# Designing a minibinder against an S-protein homolog

This site on an S-protein homolog from Cannabaceae poses a mixed chemical problem. Aliphatic and aromatic side chains lie among charged groups and exposed backbone, much of it in loops. A binder has to cover the greasy surface while giving buried polar groups a partner in place of water.

Target sequence: MEFVKKAFIITLLVIISSSSSAVTSANNNDEKIGGIFVWPTRVQIFNNLNDEVQLTVHCRSGDDDLGAHVLASNQEYEFKFRINFTGTTLYSCSLTWIGGTGSYQLFKASRDSDRCASKCVWRAHNDGIYGFKEGRNQTKADIIYKWT

Starting 94-residue minibinder: QKVPDPPLPPPEDIRALIALYESPDVDDPDVKRVLDKYNIEPDARPRDDGSLAFTPKDGKPAIIFLNVAIDGERYHINLRGKGPEVRLRIINLD

Modelled complex:
């Protein structure tokens, strides 16, 4: 039942977002008999700034430069990866808008494996950048960074 | 340039780690096999963060950091070094 619901939800999201880029659907491998399915860690960065202000996000790891992404109000930038075999994966992100700027470690395996192992959410607000644990009822930030 | 993905543990190792985490039984043959494979002493010690801590048999702990669907359930599995210990943390994502 739950796998069928998840497949329908993903299909519905594709329909809802028909005016945007194609969305990779969840594959049926979640239900492999005797097999396994794996998926990468995700980081999401939301522009929750007031007053339709744009946010520029530029994330880098040691090996990858993910480029600059300009987010309109309430848009998100998402990127995916698997943790390296040494458990040292680190993404540092520069966030810049008319009212502030800063550079923050928005994924760090040693910190985030116990709080948001599958999905790490960050929300940029006028007073700071708010990080959230993964799971049900995680509506309060557990990490808050200030603009510099 | 992308970092290569780590090798996937086989499904039987994943099942053994889940079983070990949910009900530590160091006499279970599948648990013994996985403890030996990952160079871990059978000395499970609960920690306040919900992890199980173990003594590594040598100085090189195994690394597993994986989001996996197996047997109708979805998990995050984390087996990593932390100071003098190896820690196992498994989170059911559903």
């Amino acid at each position: 039942m739950e796998f069928v619901k998840k497949a329908f939800i993903i299909t519905l999201l594709v329909i809802i977002s028909s005016s945007s880029s194609a969305v990779t659907s969840a594959n049926n491998n979640d239900e492999k008999i005797g097999g396994i399915f794996v998926w990468p860690t995700r980081v999401q960065i939301f522009n929750n700034l007031n007053d339709e202000v744009q946010l520029t996000v530029h994330c880098r790891s040691g090996d990858d430069d993910l480029g600059a992404h300009v987010l309109a109000s309430n848009q998100e930038y998402e990127f995916k990866f698997r943790i390296n075999f040494t458990g040292t994966t680190l993404y540092s992100c520069s966030l810049t808008w008319i009212g502030g700027t800063g550079s923050y470690q928005l994924f760090k395996a040693s910190r985030d494996s116990d709080r948001c192992a599958s999905k790490c959410v960050w929300r940029a607000h006028n007073d700071g950048i708010y990080g959230f644990k993964e799971g049900r009822n995680q509506t309060k930030a557990d990490i808050i960074y200030k603009w510099t | 340039q992308k970092v290569p993905d780590p090798p996937l543990p086989p499904p039987e190792d994943i099942r053994a780690l889940i079983a070990l985490y949910e009900s530590p039984d160091v006499d279970d043959p599948d648990v013994k096999r996985v403890l030996d494979k990952y160079n871990i002493e059978p000395d499970a010690r609960p920690r306040d963060d919900g992890s199980l801590a173990f003594t590594p048999k040598d100085g090189k702990p195994a690394i597993i950091f994986l989001n996996v669907a197996i047997d109708g359930e979805r998990y995050h599995i984390n087996l990593r070094g932390k100071g003098p210990e190896v820690r196992l943390r498994i989170i059911n994502l559903d």

All structures and binding effects here are computed, not measured. Each design is made from, and compared with, the best so far, called the reference. Edits always refer to the binder.

## Design 1: D5N/D49L/N67H

Scoring D5N/D49L/N67H suggests poorer predicted binding to the target. In the reference, binder D5 forms a salt bridge with target R82, while binder D49 has no steady contact. Binder N67, in strand 3, hydrogen-bonds to the backbone of target W39 and rests against W39 and S118. The variant cannot be placed reliably, so the responsible edit is unclear. The starting design remains the reference.

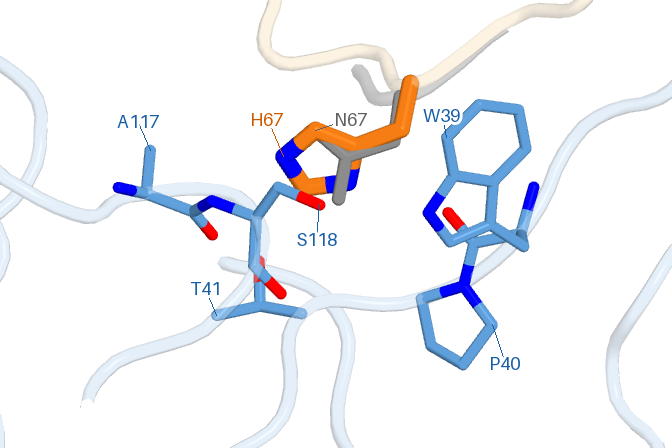
N67H near target W39, T41 and S118, with the old side chain gray, the new one orange and target residues blue. These views use one predicted model apiece and draw its polar contacts as dashes; some don't hold up in repeat predictions, and the text doesn't count them.

## Design 2: Q1E/I63T/N67Q/H76R

Per the calculations, Q1E/I63T/N67Q/H76R appears to compromise binding severely. Binder Q1 has no steady partner, but I63 lies against target F85 and H76 against target A117. Making position 63 polar and lengthening 67 and 76 could each disturb the fit, though there is no dependable model to check. None is kept.

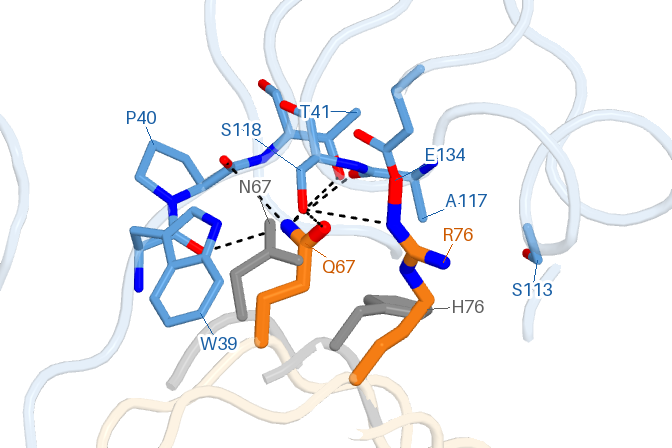
N67Q and H76R near target W39, A117 and S118.

## Design 3: L8I

Binding to the target under L8I is predicted to improve. Both isomers contact target V38 from the binder's N-terminal loop, but the binder repositions. Its K2 now meets target D63, its V3 meets target F85, and its P4 forms a backbone hydrogen bond with F85. Binder D5 loses its salt bridge to target R82. Isoleucine branches closer to the backbone, which may help set the loop's path. L8I enters the reference.

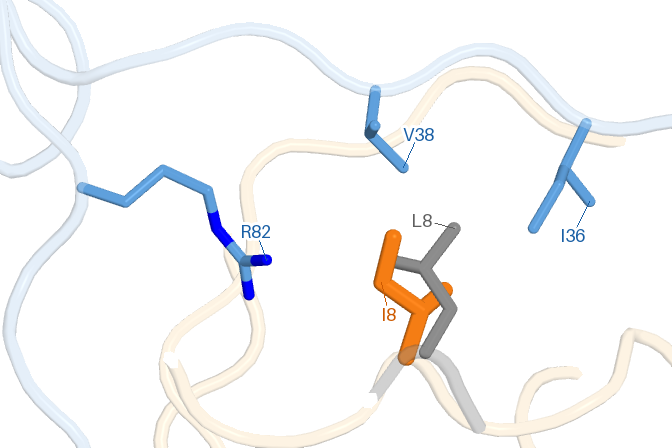
L8I near target I36, V38 and R82, with the old binder overlaid on the new pose.

## Design 4: D5Q/I8Y/N67Q/N78T

The D5Q/I8Y/N67Q/N78T variant is modelled as a far worse binder than the reference. Beforehand, binder D5, I8 and N67 contact target R82, V38 and W39 respectively, while binder N78 only grazes target S113 and D114. Extra bulk at 8 or 67 is a plausible problem, but no reliable arrangement emerges. The reference stands.

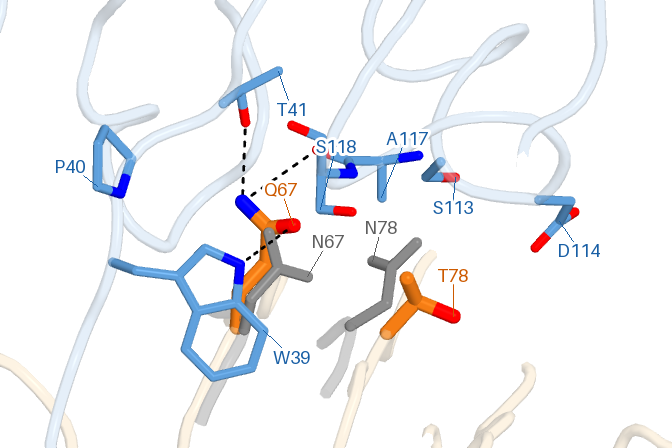
N67Q and N78T near target W39, S113 and D114.

## Design 5: I63V/L66I

Let's talk about I63V/L66I. It helps predicted binding. Binder position 63 trades target T86 for the more hydrophobic F85, while position 66 leaves target V38 and merely brushes R82. Elsewhere, binder I91 and L93 reach target D114 and E134, and binder K2 loses a salt bridge with target D64. Valine against an aromatic ring is a sensible pairing, but neither edit is tested alone. Both carry forward.

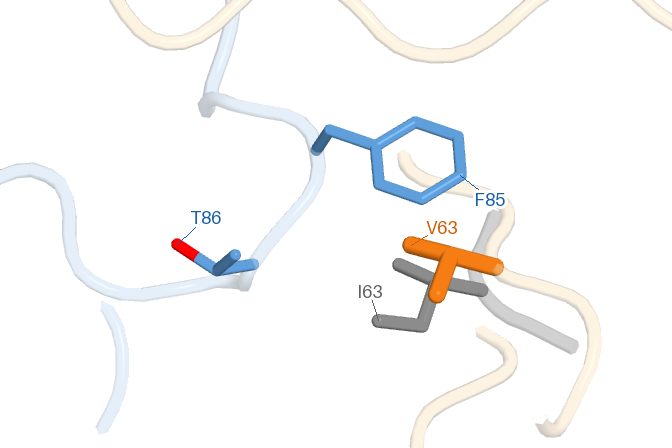
I63V beside target F85 and T86.

## Design 6: R80S/I91L

Scoring R80S/I91L suggests essentially unchanged predicted binding. Serine removes the salt bridge from binder strand 4 to target D114, while leucine in strand 5 touches D114 as isoleucine does. Binder L93 also leaves target E134. The bridge may be worth little, as is common for exposed charge pairs. Neither edit is adopted.

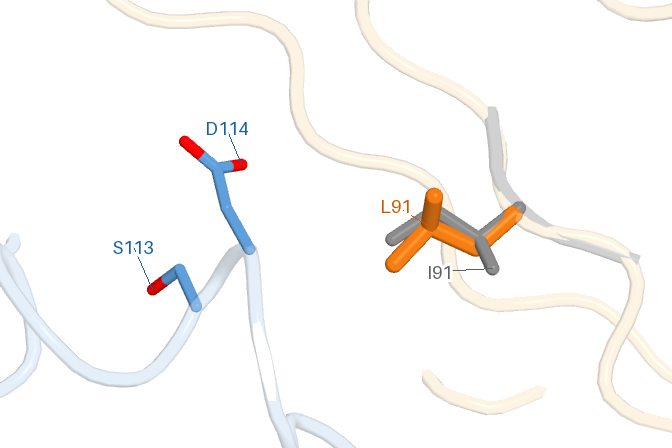
I91L near target S113 and D114, with the old binder overlaid on the new pose.

## Design 7: I14V/F65V/R74K

Per the calculations, I14V/F65V/R74K appears to boost binding. In strand 3, binder V65 keeps its contact with target I83 and its backbone hydrogen bond to R82, but leaves G87. Binder K74 still lies against target W39, and V14 gives up a marginal touch on target I36.

The binder resettles: I66 reaches target V38, and N67 hydrogen-bonds to target T41 instead of A117. Target D114 loses both its bridge to binder R80 and its unfavorable closeness to binder D49. A smaller residue at 65 may let the strand seat better, though that edit is not isolated. All three join the reference.

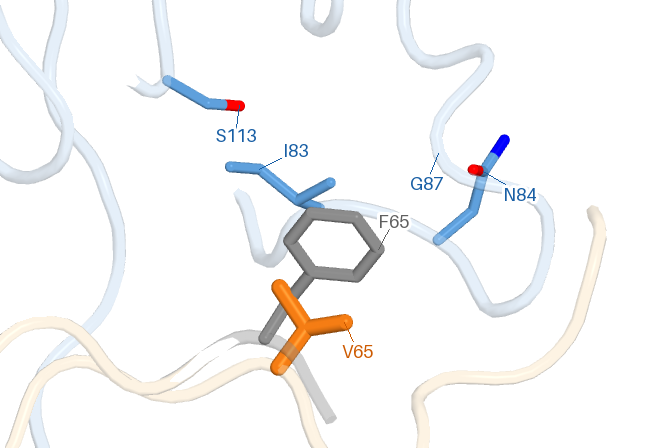
F65V near target I83, G87 and S113.

## Design 8: K2E/H76Q

Binding under K2E/H76Q is predicted to be greatly impaired. Binder K2 lies against target D63, whereas E2 hardly reaches target D64, plausibly because the acids repel. Binder Q76 retains target A117 and adds a hydrogen bond to E134. Other contacts appear as the binder moves, but its hydrogen bonds from V65 to target R82 and from N67 to target T41 break. Both edits are dropped.

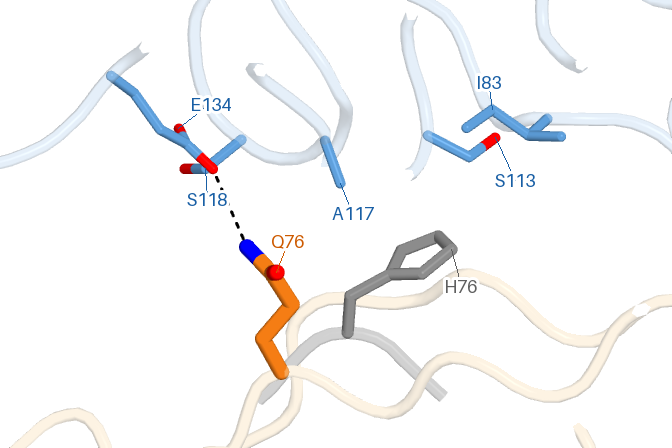
H76Q near target A117, S118 and E134.

## Design 9: D5E/I8Y

The D5E/I8Y variant is computed to be a much worse binder than the reference. Locally it looks attractive: binder E5 gains a salt bridge with target R82, and Y8 keeps target V38 while reaching I33 and hydrogen-bonding to R82. However, binder V3 and P6 leave target N84, and binder V65 loses its bond to R82. Accommodating the ring may displace the loop. The reference is unchanged.

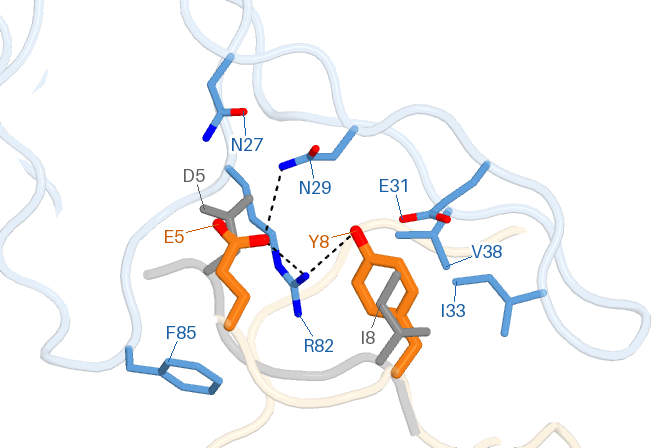
I8Y and D5E near target I33, V38 and R82.

## Design 10: D5E/I64V/A69R/G81L

Let's talk about D5E/I64V/A69R/G81L. It helps modelled binding. Binder E5, one methylene longer than aspartate, again bridges to target R82. Binder R69 keeps the backbone pairing with target F37 but loses alanine's packing there, and binder P11 gains target G35. Binder positions 64 and 81 have no steady partner before or after, so contacts cannot explain any effect of theirs. The bridge may contribute, though design 9 shows it is no guarantee. All four edits are kept.

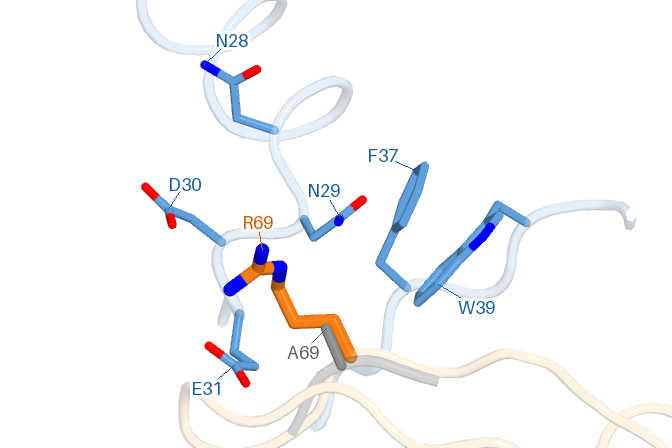
A69R near target E31, F37 and W39.

## Design 11: E5D/I8V/D71H

Scoring E5D/I8V/D71H suggests far poorer predicted binding. Binder D5 loses the bridge to target R82, while the smaller V8 still touches target V38. Binder H71 escapes a like-charge encounter with target E31 but also loses a backbone hydrogen bond to it. The binder shifts, gaining contacts with target A117 and W39 as its P11 leaves target G35. Shortening two loop side chains may loosen the fit. The edits are discarded.

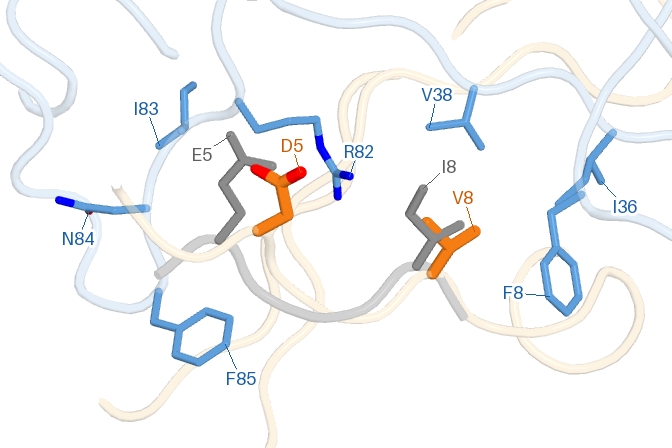
I8V and E5D near target I36, V38 and R82.

## Design 12: P4K/E5Q/P6Q/D94Y

Per the calculations, P4K/E5Q/P6Q/D94Y appears to weaken binding sharply. Binder position 4 loses its backbone bond to target F85. Target R82 loses its salt bridge with binder position 5 and its bonds to the backbone at 6 and 65. New packing, including binder Y94 against target R136, does not compensate. The rigid prolines may hold the loop in shape. Nothing carries forward.

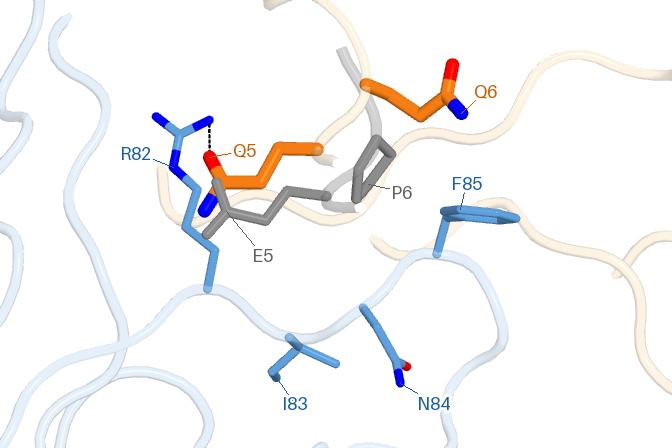
P6Q and E5Q near target R82, N84 and F85.

## Design 13: P6K/V14N

Binding under P6K/V14N is expected to be badly impaired. In the reference, binder P6 engages target R82 and F85, while V14 in helix 1 just grazes target I36. Lysine adds flexibility and positive charge near R82, and asparagine suits helices poorly. Either could matter, but the variant has no trustworthy placement. The reference stays.

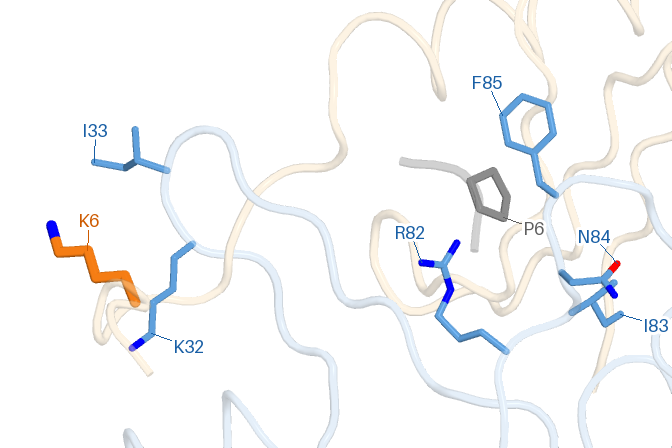
P6K near target R82 and F85, with the variant overlaid on the earlier design's pose.

## Design 14: Q1E/I8F/N67P/I70V

The Q1E/I8F/N67P/I70V variant is predicted to be a far worse binder than the reference. Proline lacks the backbone NH that binder N67 may use to pair with target W39. The other edits put an acid near target D63, add a ring beside target V38 and trim a side chain touching target I36. Without a convincing modelled complex, these remain possible causes. None is retained.

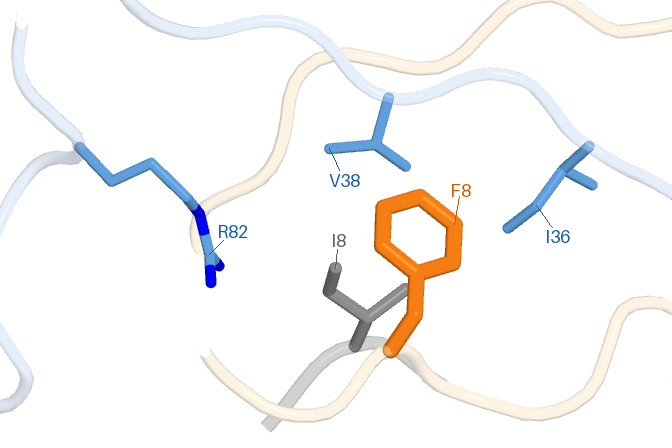
I8F near target I36, V38 and R82, with the variant overlaid on the earlier design's pose.

## Design 15: N67I/R69F

Let's talk about N67I/R69F. It hurts predicted binding severely. In the reference, these binder positions pair with the backbone of target W39 and F37. Isoleucine cannot supply asparagine's side-chain hydrogen bonds to target W39 and T41, which may be why no clear binding mode emerges, although R69F could contribute. Both are set aside.

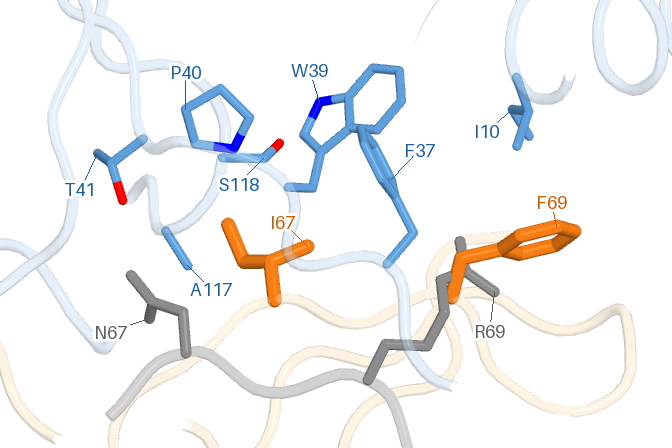
N67I and R69F near target F37, W39 and T41.

## What this target wants from a binder

Design 10 is the overall best, with a confidently modelled interface and far better predicted binding than the start. It carries D5E/L8I/I14V/I63V/I64V/F65V/L66I/A69R/R74K/G81L.

Final sequence: QKVPEPPIPPPEDVRALIALYESPDVDDPDVKRVLDKYNIEPDARPRDDGSLAFTPKDGKPAVVVINVRIDGEKYHINLRLKGPEVRLRIINLD

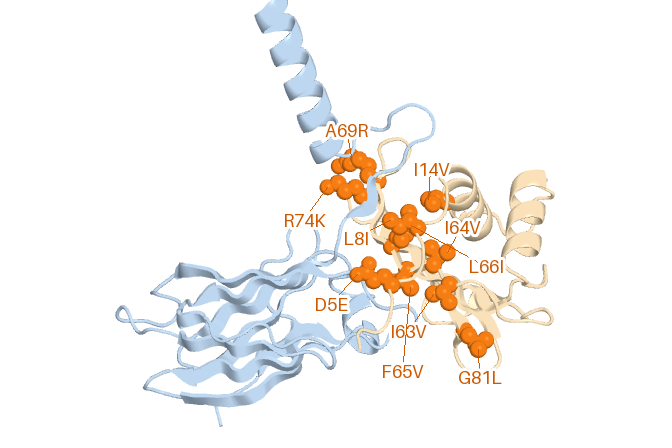
The final complex, with the target pale blue, the binder pale orange and side chains that differ from the start as orange spheres.

The predictions favor a binder strand that pairs with the backbone of target F37 and W39. Along it, aliphatic I66, V68 and I70 cover target I36 and V38, while compact valines at 63 and 65 meet target F85 and I83. Binder position 67 appears to need asparagine's short amide: every replacement tried leaves the complex uncertain, though always alongside other edits.

They also favor an N-terminal binder loop with positive K2 beside target D63 and D64, negative E5 reaching target R82, prolines at 4 and 6 along target F85, and isoleucine at 8 against target V38. L8I is the only gain traceable to a single edit.

On the less direct evidence of combined edits, avoid aromatic or smaller residues at binder position 8, an acid at 2, and replacing N67, P4 or P6. Be wary of new side-chain contacts that come at the cost of backbone hydrogen bonds, since designs making that trade repeatedly fare worse in the predictions.